# Fitting an Antibody to a DUF433 Surface

How do you cover a protein surface that mixes acidic side chains with aromatic rings, a proline and an arginine? Charged groups pay a price for leaving water, while nonpolar groups tend to gain from it, and here they lie side by side. That is the problem posed by our target, a DUF433 domain-containing protein from the Bacteroidota/Chlorobiota group.

Here is the target: MNYGAINIDYETMGGTPVFTGTRVPIQTLFDYIEGGDDLNEFLDDYPTVLKEVAIQVLEMAKKTLTNEKMLYENFAG

And here is our starting antibody Fv: VH: QVQLQESGPGLVKPSQTLSLTCSFSGFSGSTSDMDWGWIRQPSGKGLEWLAYIDYRGNTEYNPSLKSRLTISKDTSKNQVSLKITSVTAADTAVYFCARMTPDMIAYWGQGTLVTVSS VL: DIQMTQSTSSLSASVGDRVTITCRASQRIDDVLAWYQQKPGKAVKLLIYYADKLESGVPSRFSGSGSGTDYTLTISSLQQEDFATYFCQQAWDYPWTFGQGTKLEIK

Predicted complex (target, then binder):
């Protein structure tokens, strides 16, 4: 399954969501940011991830978290 | 500047456990979010990937060595370690530690020779 | 296991020559292939990742190409410092595997 900037292949990586064009987990970017590192440090350490693709992932998260209907549909409780 | 330095016993007797440690430094990013691994090269032979440990602690091993391998890390000491149990002469090799990503082997250590001999 | 084959074990060339080293995978690896340079007394160096991406700090005379099962490393104008052994490696599936190496000797 391909979601633009995110790819999921159940035959590889156990279905872990990765940046399209790489095998780098989406989670790694968020772990960098949560650990106090910036986007450029992440991109330097994982050079197979294109900046535009990483920004698209951040935009997908932003759209989901700033939209009440999408929050309800995905995280209601 | 990036440095990976292997440390090991040099000589190990057959049936013993080989223990290797890799100390790393000089990375600009957080090393706790990095993946590590080990590769070996027997004399006059090709390179053989041994083990991978991701930043979350998940591991992958070369099945040709099966349960003889253990990779571990100590983030407080900036170290990654490899153990190989029940060694034989076939385990004589130069051992490299490396910084890895899911896509590649980014940085290699200089390597340390381990000889298995009676 | 995915076998990686470098059919040429040794290659001689002169400074300024264009050199091509080939690597074949036993199955398709979706371009998840890297090239490494090994010199005596020095750390192994990553040159190319994902078949055709040049690692930062590697001279532009190095390039990678190929797809599917057939991959190449090209040195467009051989320099004195390029004397080394070159390995391909797939990272598509575990265990990760290497070609046997091609030793490049400069006349």
């Amino acid at each position: 399954m391909n979601y633009g900037a995110i790819n999921i292949d159940y035959e590889t990586m156990g279905g872990t969501p990765v940046f399209t064009g790489t095998r780098v987990p989406i989670q790694t970017l968020f772990d960098y940011i949560e650990g106090g590192d910036d986007l450029n440090e992440f991109l330097d350490d994982y050079p197979t991830v294109l900046k535009e693709v990483a920004i698209q992932v951040l935009e997908m998260a932003k759209k989901t978290l700033t939209n009440e209907k999408m929050l309800y549909e995905n995280f209601a409780g | 500047q990036v440095q990976l330095q292997e440390s090991g016993p040099g000589l190990v007797k057959p049936s013993q456990t080989l223990s290797l440690t890799c100390s790393f430094s000089g990375f600009s990013g957080s090393t706790s979010d990095m993946d590590w691994g080990w590769i070996r090269q027997p004399s006059g032979k090709g390179l053989e990937w041994l083990a991978y440990i991701d930043y979350r602690g998940n591991t992958e091993y070369n099945p040709s060595l099966k349960s003889r391998l253990t990779i571990s890390k100590d983030t407080s000491k900036n170290q990654v370690s490899l153990k190989i149990t029940s060694v034989t002469a076939a385990d004589t090799a130069v051992y490299f530690c490396a910084r890895m990503t899911p896509d590649m082997i980014a940085y290699w250590g200089q390597g340390t020779l381990v000889t298995v001999s009676s | 296991d995915i076998q990686m084959t470098q059919s040429t074990s040794s290659l001689s060339a002169s400074v300024g020559d264009r050199v091509t080293i080939t690597c074949r995978a036993s199955q398709r690896i979706d371009d998840v292939l890297a090239w490494y340079q090994q010199k005596p007394g020095k750390a192994v160096k990553l040159l190319i990742y994902y078949a055709d991406k040049l690692e930062s700090g590697v001279p532009s005379r190095f390039s990678g190409s190929g797809s599917g099962t057939d991959y190449t490393l090209t040195i467009s104008s051989l320099q004195q410092e390029d004397f080394a052994t070159y390995f391909c490696q797939q990272a598509w599936d575990y265990p990760w595997t290497f070609g046997q190496g091609t030793k490049l000797e400069i006349k």

Every structure we discuss is a computed prediction, and every outcome is calculated from its interface rather than measured. H: and L: mark the antibody's heavy and light chains, each numbered sequentially, and residues without a prefix belong to the target. Each variant is built from, and compared with, the best design so far, which we call the reference.

## The helical face around Gln27 and Asp31

We begin with H:Tyr55→Leu + H:Arg56→Glu + H:Arg99→His, and predicted affinity falls sharply. In the starting design, H:Tyr55 hydrogen-bonds to Thr28 and Asp31, H:Arg56 to Gln27, and H:Arg99 to the backbone of Asp45. The variant cannot be placed reliably on the target, so its contacts are unknown. Removing positive charges and adding a negative one plausibly suits this acidic face poorly, but we cannot single out an edit.

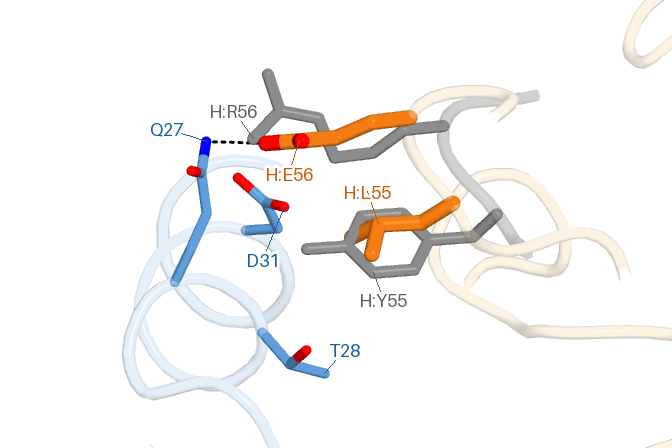
H:Tyr55→Leu + H:Arg56→Glu beside Gln27, Thr28 and Asp31, with old side chains gray, new ones orange and target residues blue. Throughout, dashed lines are the polar contacts of just the one model drawn; the discussion ignores those that don't recur across predictions.

With H:Met34→Lys + H:Arg56→Tyr + H:Asp103→Glu, predicted affinity rises. Where methionine only grazes the target, H:Lys34 hydrogen-bonds to Tyr32 and forms a salt bridge with Asp45. H:Tyr56 keeps the bond to Gln27 and adds one to Asp31, while H:Glu103 repeats aspartate's bonds to Thr48 and the Arg23 backbone. Meanwhile, H:Tyr55 and the H:Asp33 backbone lose their hydrogen bonds to the target. The lysine is a tempting explanation, though it is not isolated. All three edits enter the reference.

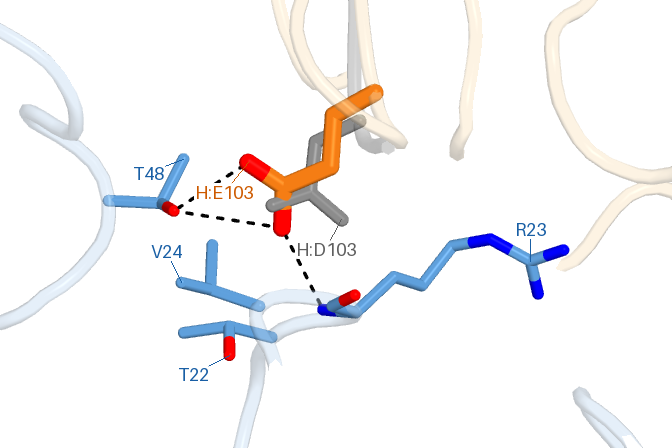
H:Asp103→Glu with Thr22, Arg23, Val24 and Thr48.

Next comes H:Tyr55→Thr + H:Tyr56→Arg, and predicted affinity rises again. In CDR-H2, the small H:Thr55 hydrogen-bonds to Asp31, which the tyrosine merely rests against. The restored H:Arg56 still lies along Gln27, exchanging tyrosine's hydrogen bonds for a salt bridge with Asp31. That carboxylate seems well served by a hydroxyl and a positive charge together, and we carry both edits forward.

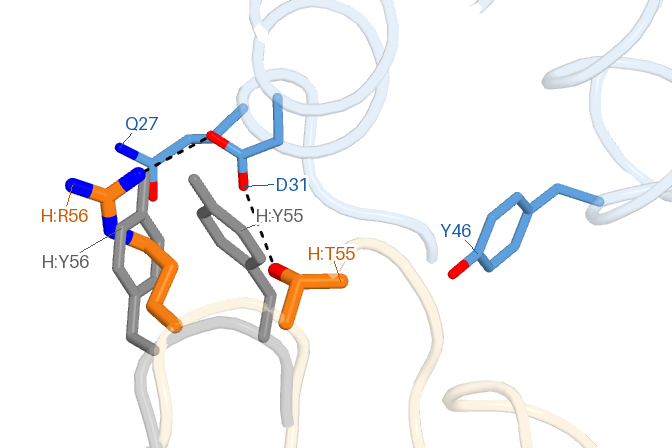
H:Tyr55→Thr + H:Tyr56→Arg near Gln27, Asp31 and Tyr46.

## The acidic patch and the loops beside it

For H:Lys34→His + L:Tyr49→Met, predicted affinity falls. In the current reference, H:Lys34 forms salt bridges with Glu41 and Asp45. Histidine, shorter and mostly neutral, offers a hydrogen bond to Tyr32 instead, and the H:Ser30 backbone lets go of Asp37. L:Met49 covers Pro47 and Thr48 as tyrosine does, so lost charge pairing is the likelier cause. The reference stays.

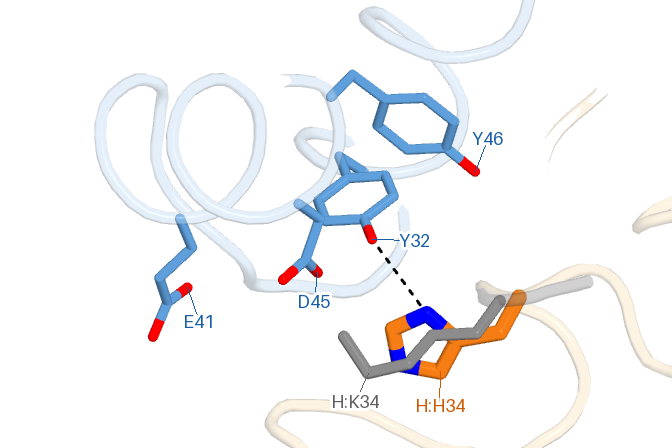
H:Lys34→His among Tyr32, Glu41, Asp45 and Tyr46.

H:Gly29→Pro + H:Ser30→Gln + L:Tyr49→Phe leaves predicted affinity about level. Neither glycine nor proline at H:29 makes much contact. H:Gln30 loses the backbone bond to Asp37, while H:Lys34 gains a bond to Tyr32. Phenylalanine preserves the packing on Pro47 and Thr48, suggesting that the tyrosine hydroxyl is dispensable. We keep none of these edits.

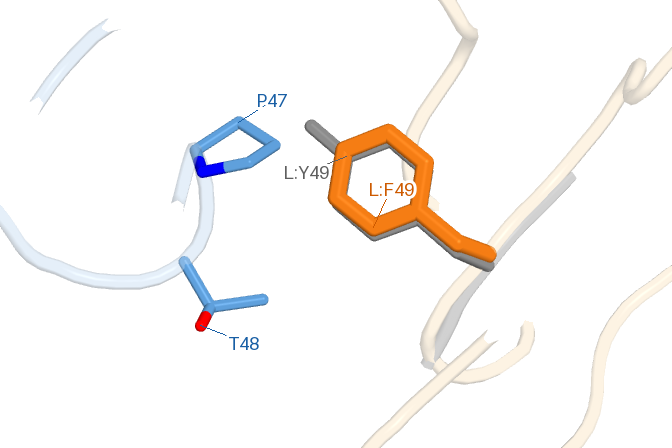
L:Tyr49→Phe beside Pro47 and Thr48.

Now take H:Ser28→Phe + H:Pro102→Lys: predicted affinity falls steeply. Phenylalanine cannot reproduce serine's hydrogen bond to Glu41 and hardly meets that residue. In CDR-H3, proline sits against Arg23 and Tyr46, whereas lysine contacts Met13 and Arg23. It may loosen the loop, and it brings positive charge near an arginine. Either edit could account for the loss, and both are dropped.

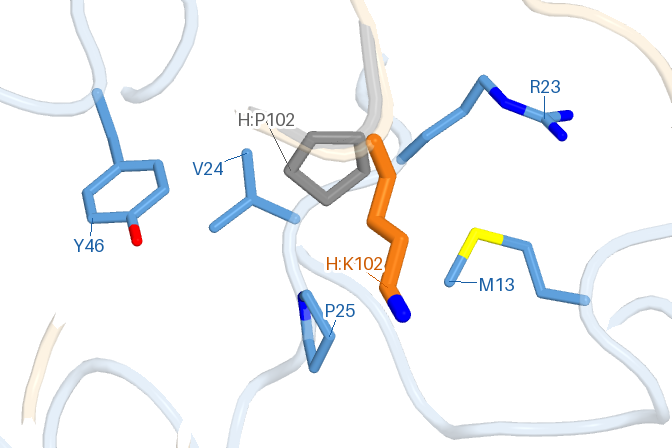
H:Pro102→Lys with Met13, Arg23, Val24, Pro25 and Tyr46.

The variant H:Ser30→Thr + L:Tyr49→Lys also shows a large fall in predicted affinity. The reference has the H:Ser30 backbone bonded to Asp37 and L:Tyr49 lying over Pro47 and Thr48, but the variant yields no trustworthy arrangement to compare. A charged amine may be a poor neighbor for the proline ring, although the threonine could contribute too.

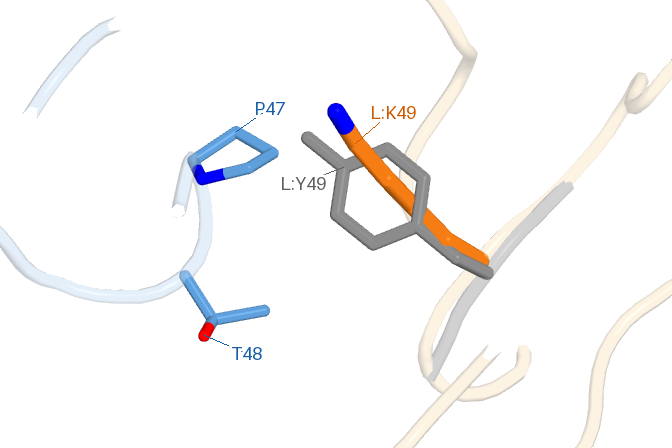
L:Tyr49→Lys near Pro47 and Thr48, with the variant superimposed on the reference pose.

With H:Lys34→His + H:Arg56→Ser, predicted affinity falls. Histidine again trades the salt bridges to Glu41 and Asp45 for a bond to Tyr32, and H:Ser30 again releases Asp37. H:Ser56 hydrogen-bonds to Asp31 but lacks arginine's charge and its packing against Gln27. Neutral hydrogen bonds appear to be an incomplete substitute for charge pairing here.

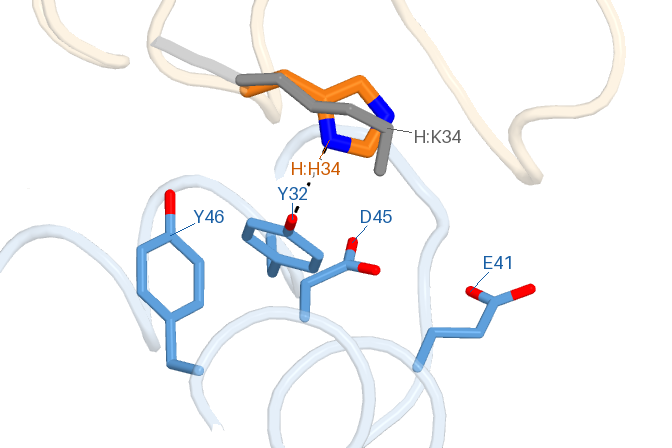
H:Lys34→His shown with Tyr32, Glu41, Asp45 and Tyr46.

What about L:Tyr49→Asp alone? Predicted affinity falls. The short carboxylate leaves Pro47 and only brushes Thr48. Heavy-chain contacts shift as well: H:Arg99 bonds to Tyr46 in place of the Asp45 backbone, and the H:Gly29 backbone reaches Glu41. Because this edit stands alone, we can say that this framework position matters, probably by providing a broad nonpolar surface.

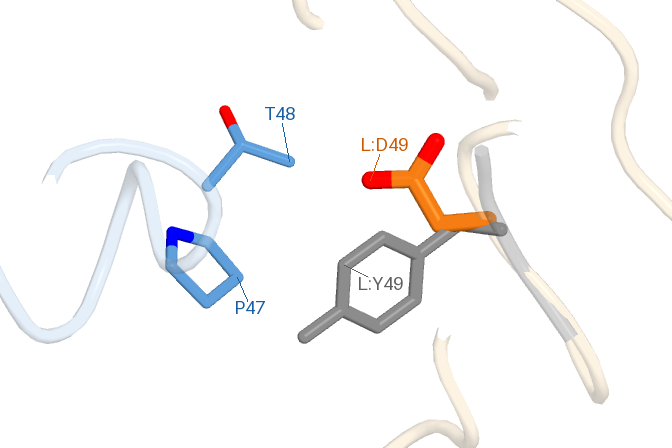
L:Tyr49→Asp beside Pro47 and Thr48.

On making H:Gly29→Arg + H:Arg56→Leu + L:Tyr50→Thr, we see predicted affinity fall a long way. H:Arg29 reaches Gly36 without finding a salt bridge, and neighboring H:Ser30 loses its bond to Asp37. H:Leu56 stays against Gln27 but cannot pair with Asp31. Contact at L:50 is faint before and after. The missing Asp31 salt bridge is a reasonable suspect, as is a disturbed CDR-H1.

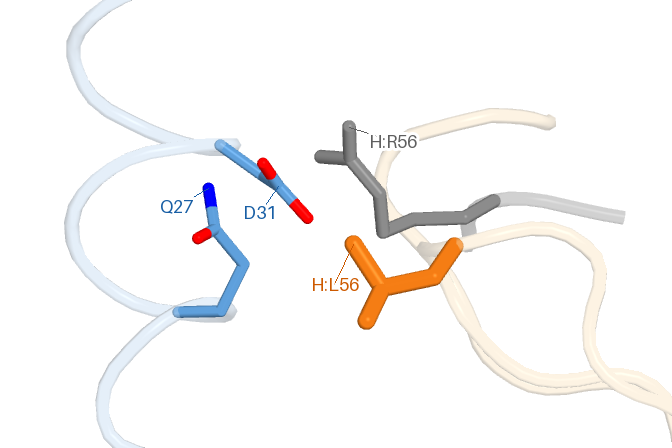
H:Arg56→Leu with Gln27 and Asp31.

## Around Tyr32, Asp37 and Arg23

H:Asp33→Arg + H:Arg99→Tyr leaves predicted affinity essentially unchanged. H:Asp33 rests on Tyr32, close to the like charge of Asp37. Arginine keeps that packing, forms a salt bridge with Asp37 and bonds to the Gly35 backbone. H:Tyr99 retains the bond to the Asp45 backbone but no longer packs against that residue, and H:Thr55 loses its bond to Asp31. Gains and losses may cancel, and the reference stands.

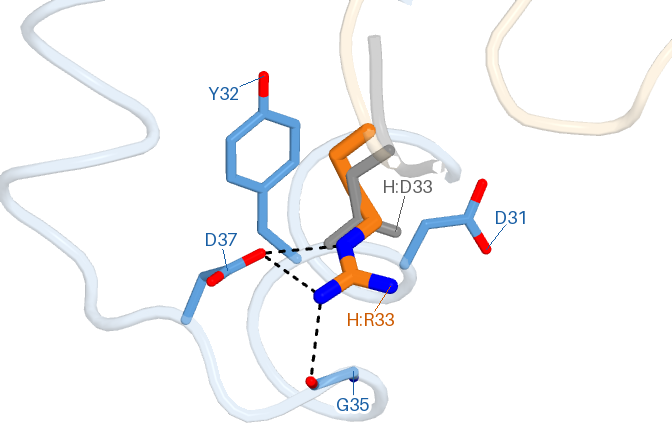
H:Asp33→Arg among Asp31, Tyr32, Gly35 and Asp37.

For H:Arg56→Lys + H:Glu103→Asp, predicted affinity falls sharply. Both edits conserve charge, and H:Asp103 makes the same contacts with Arg23 and Thr48 as glutamate. Lysine, however, hydrogen-bonds to Gln27 and forms no salt bridge with Asp31. That acid also loses its bond to H:Thr55 and ends up near H:Asp33. The shape of arginine's guanidinium group may therefore matter, though we cannot exclude a cost from shortening H:103.

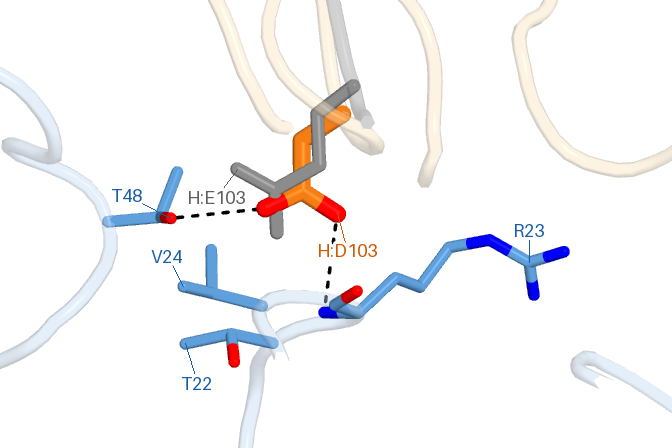
H:Glu103→Asp with Thr22, Arg23, Val24 and Thr48.

With the single edit H:Asp33→Leu, predicted affinity rises. Leucine lies across Tyr32, Gly35 and Asp37, and the close approach of negative charges disappears. H:Ser30 gains a further hydrogen bond to Asp37, while H:Thr55 loses its bond to Asp31. The improvement belongs to this edit, probably through broader packing and relief of repulsion. This variant becomes the reference.

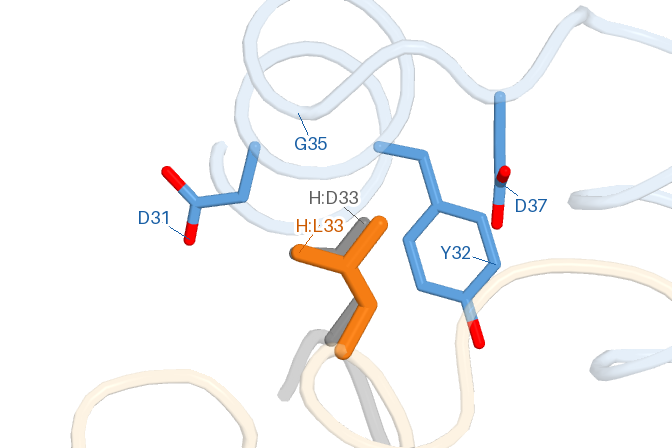
H:Asp33→Leu among Asp31, Tyr32, Gly35 and Asp37.

Then comes H:Ser30→His, and predicted affinity holds about steady. Histidine maintains the backbone and side-chain bonds to Asp37 and adds packing against Gly36 and Asp37. The contacts do not explain why this brings no clear benefit. Serine stays.

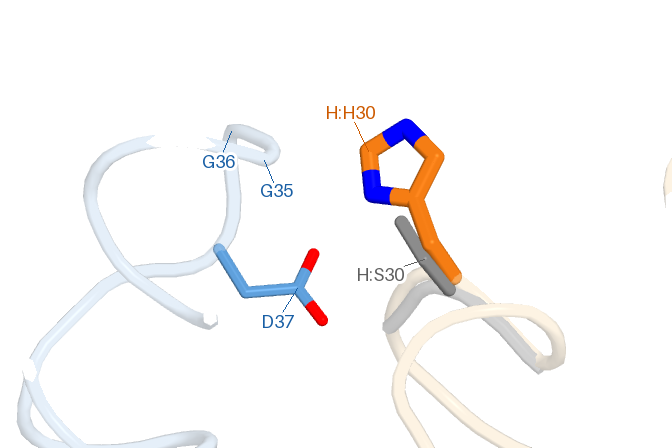
H:Ser30→His beside Gly35, Gly36 and Asp37.

Under H:Leu33→Asp + L:Tyr49→Phe, predicted affinity falls. Aspartate keeps only the Tyr32 packing and puts negative charge back beside Asp37, which loses its bond to the H:Ser30 side chain. Phenylalanine still covers Pro47 and Thr48. Since we have seen leucine outperform aspartate in isolation, the reversal at H:33 is the likely cause.

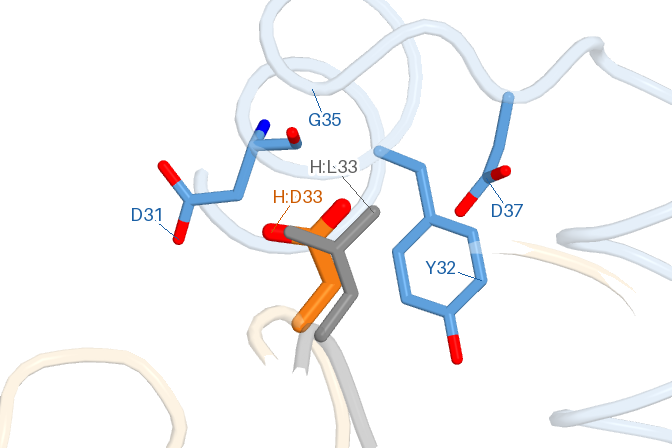
H:Leu33→Asp with Asp31, Tyr32, Gly35 and Asp37.

## The whole interface

The best design of the series differs from the start by H:Asp33→Leu + H:Met34→Lys + H:Tyr55→Thr + H:Asp103→Glu. Its predicted affinity is far higher, and its interface is modelled with confidence.

Here is its sequence: VH: QVQLQESGPGLVKPSQTLSLTCSFSGFSGSTSLKDWGWIRQPSGKGLEWLAYIDTRGNTEYNPSLKSRLTISKDTSKNQVSLKITSVTAADTAVYFCARMTPEMIAYWGQGTLVTVSS VL: DIQMTQSTSSLSASVGDRVTITCRASQRIDDVLAWYQQKPGKAVKLLIYYADKLESGVPSRFSGSGSGTDYTLTISSLQQEDFATYFCQQAWDYPWTFGQGTKLEIK

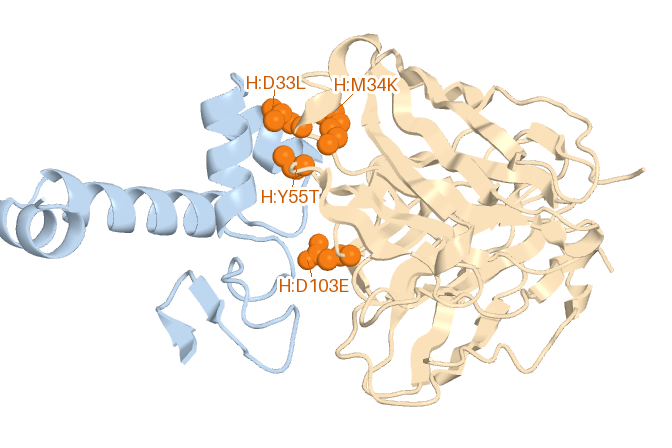
The final complex, with the target pale blue, the antibody pale orange and side chains that differ from the start as orange spheres.

So what does this target want? Along its acidic helices, the predictions favor well-placed positive charges: arginine at H:56 for Asp31, with a small threonine next door at H:55, and lysine at H:34 for Asp45, which H:Arg99 also engages. These preferences rest on combined edits. The more direct evidence favors leucine over aspartate at H:33, against Tyr32, and tyrosine over aspartate at L:49, against Pro47, where phenylalanine also appears acceptable.

Around these positions, the favored design keeps H:Ser28 and H:Ser30 bonded to Glu41 and Asp37. H:Thr101, H:Pro102 and H:Met104 cover Tyr46 and Pro47, while H:Glu103 and L:Trp92 hold Arg23.

The predictions argue against an acid at H:33, a charge at L:49 and histidine in place of H:Lys34. They also advise caution in replacing H:Ser28, H:Pro102 or H:Arg56, even when the substitute at H:56 carries the same charge. Overall, they favor charges that reach their partners and uncharged packing over the target's rings.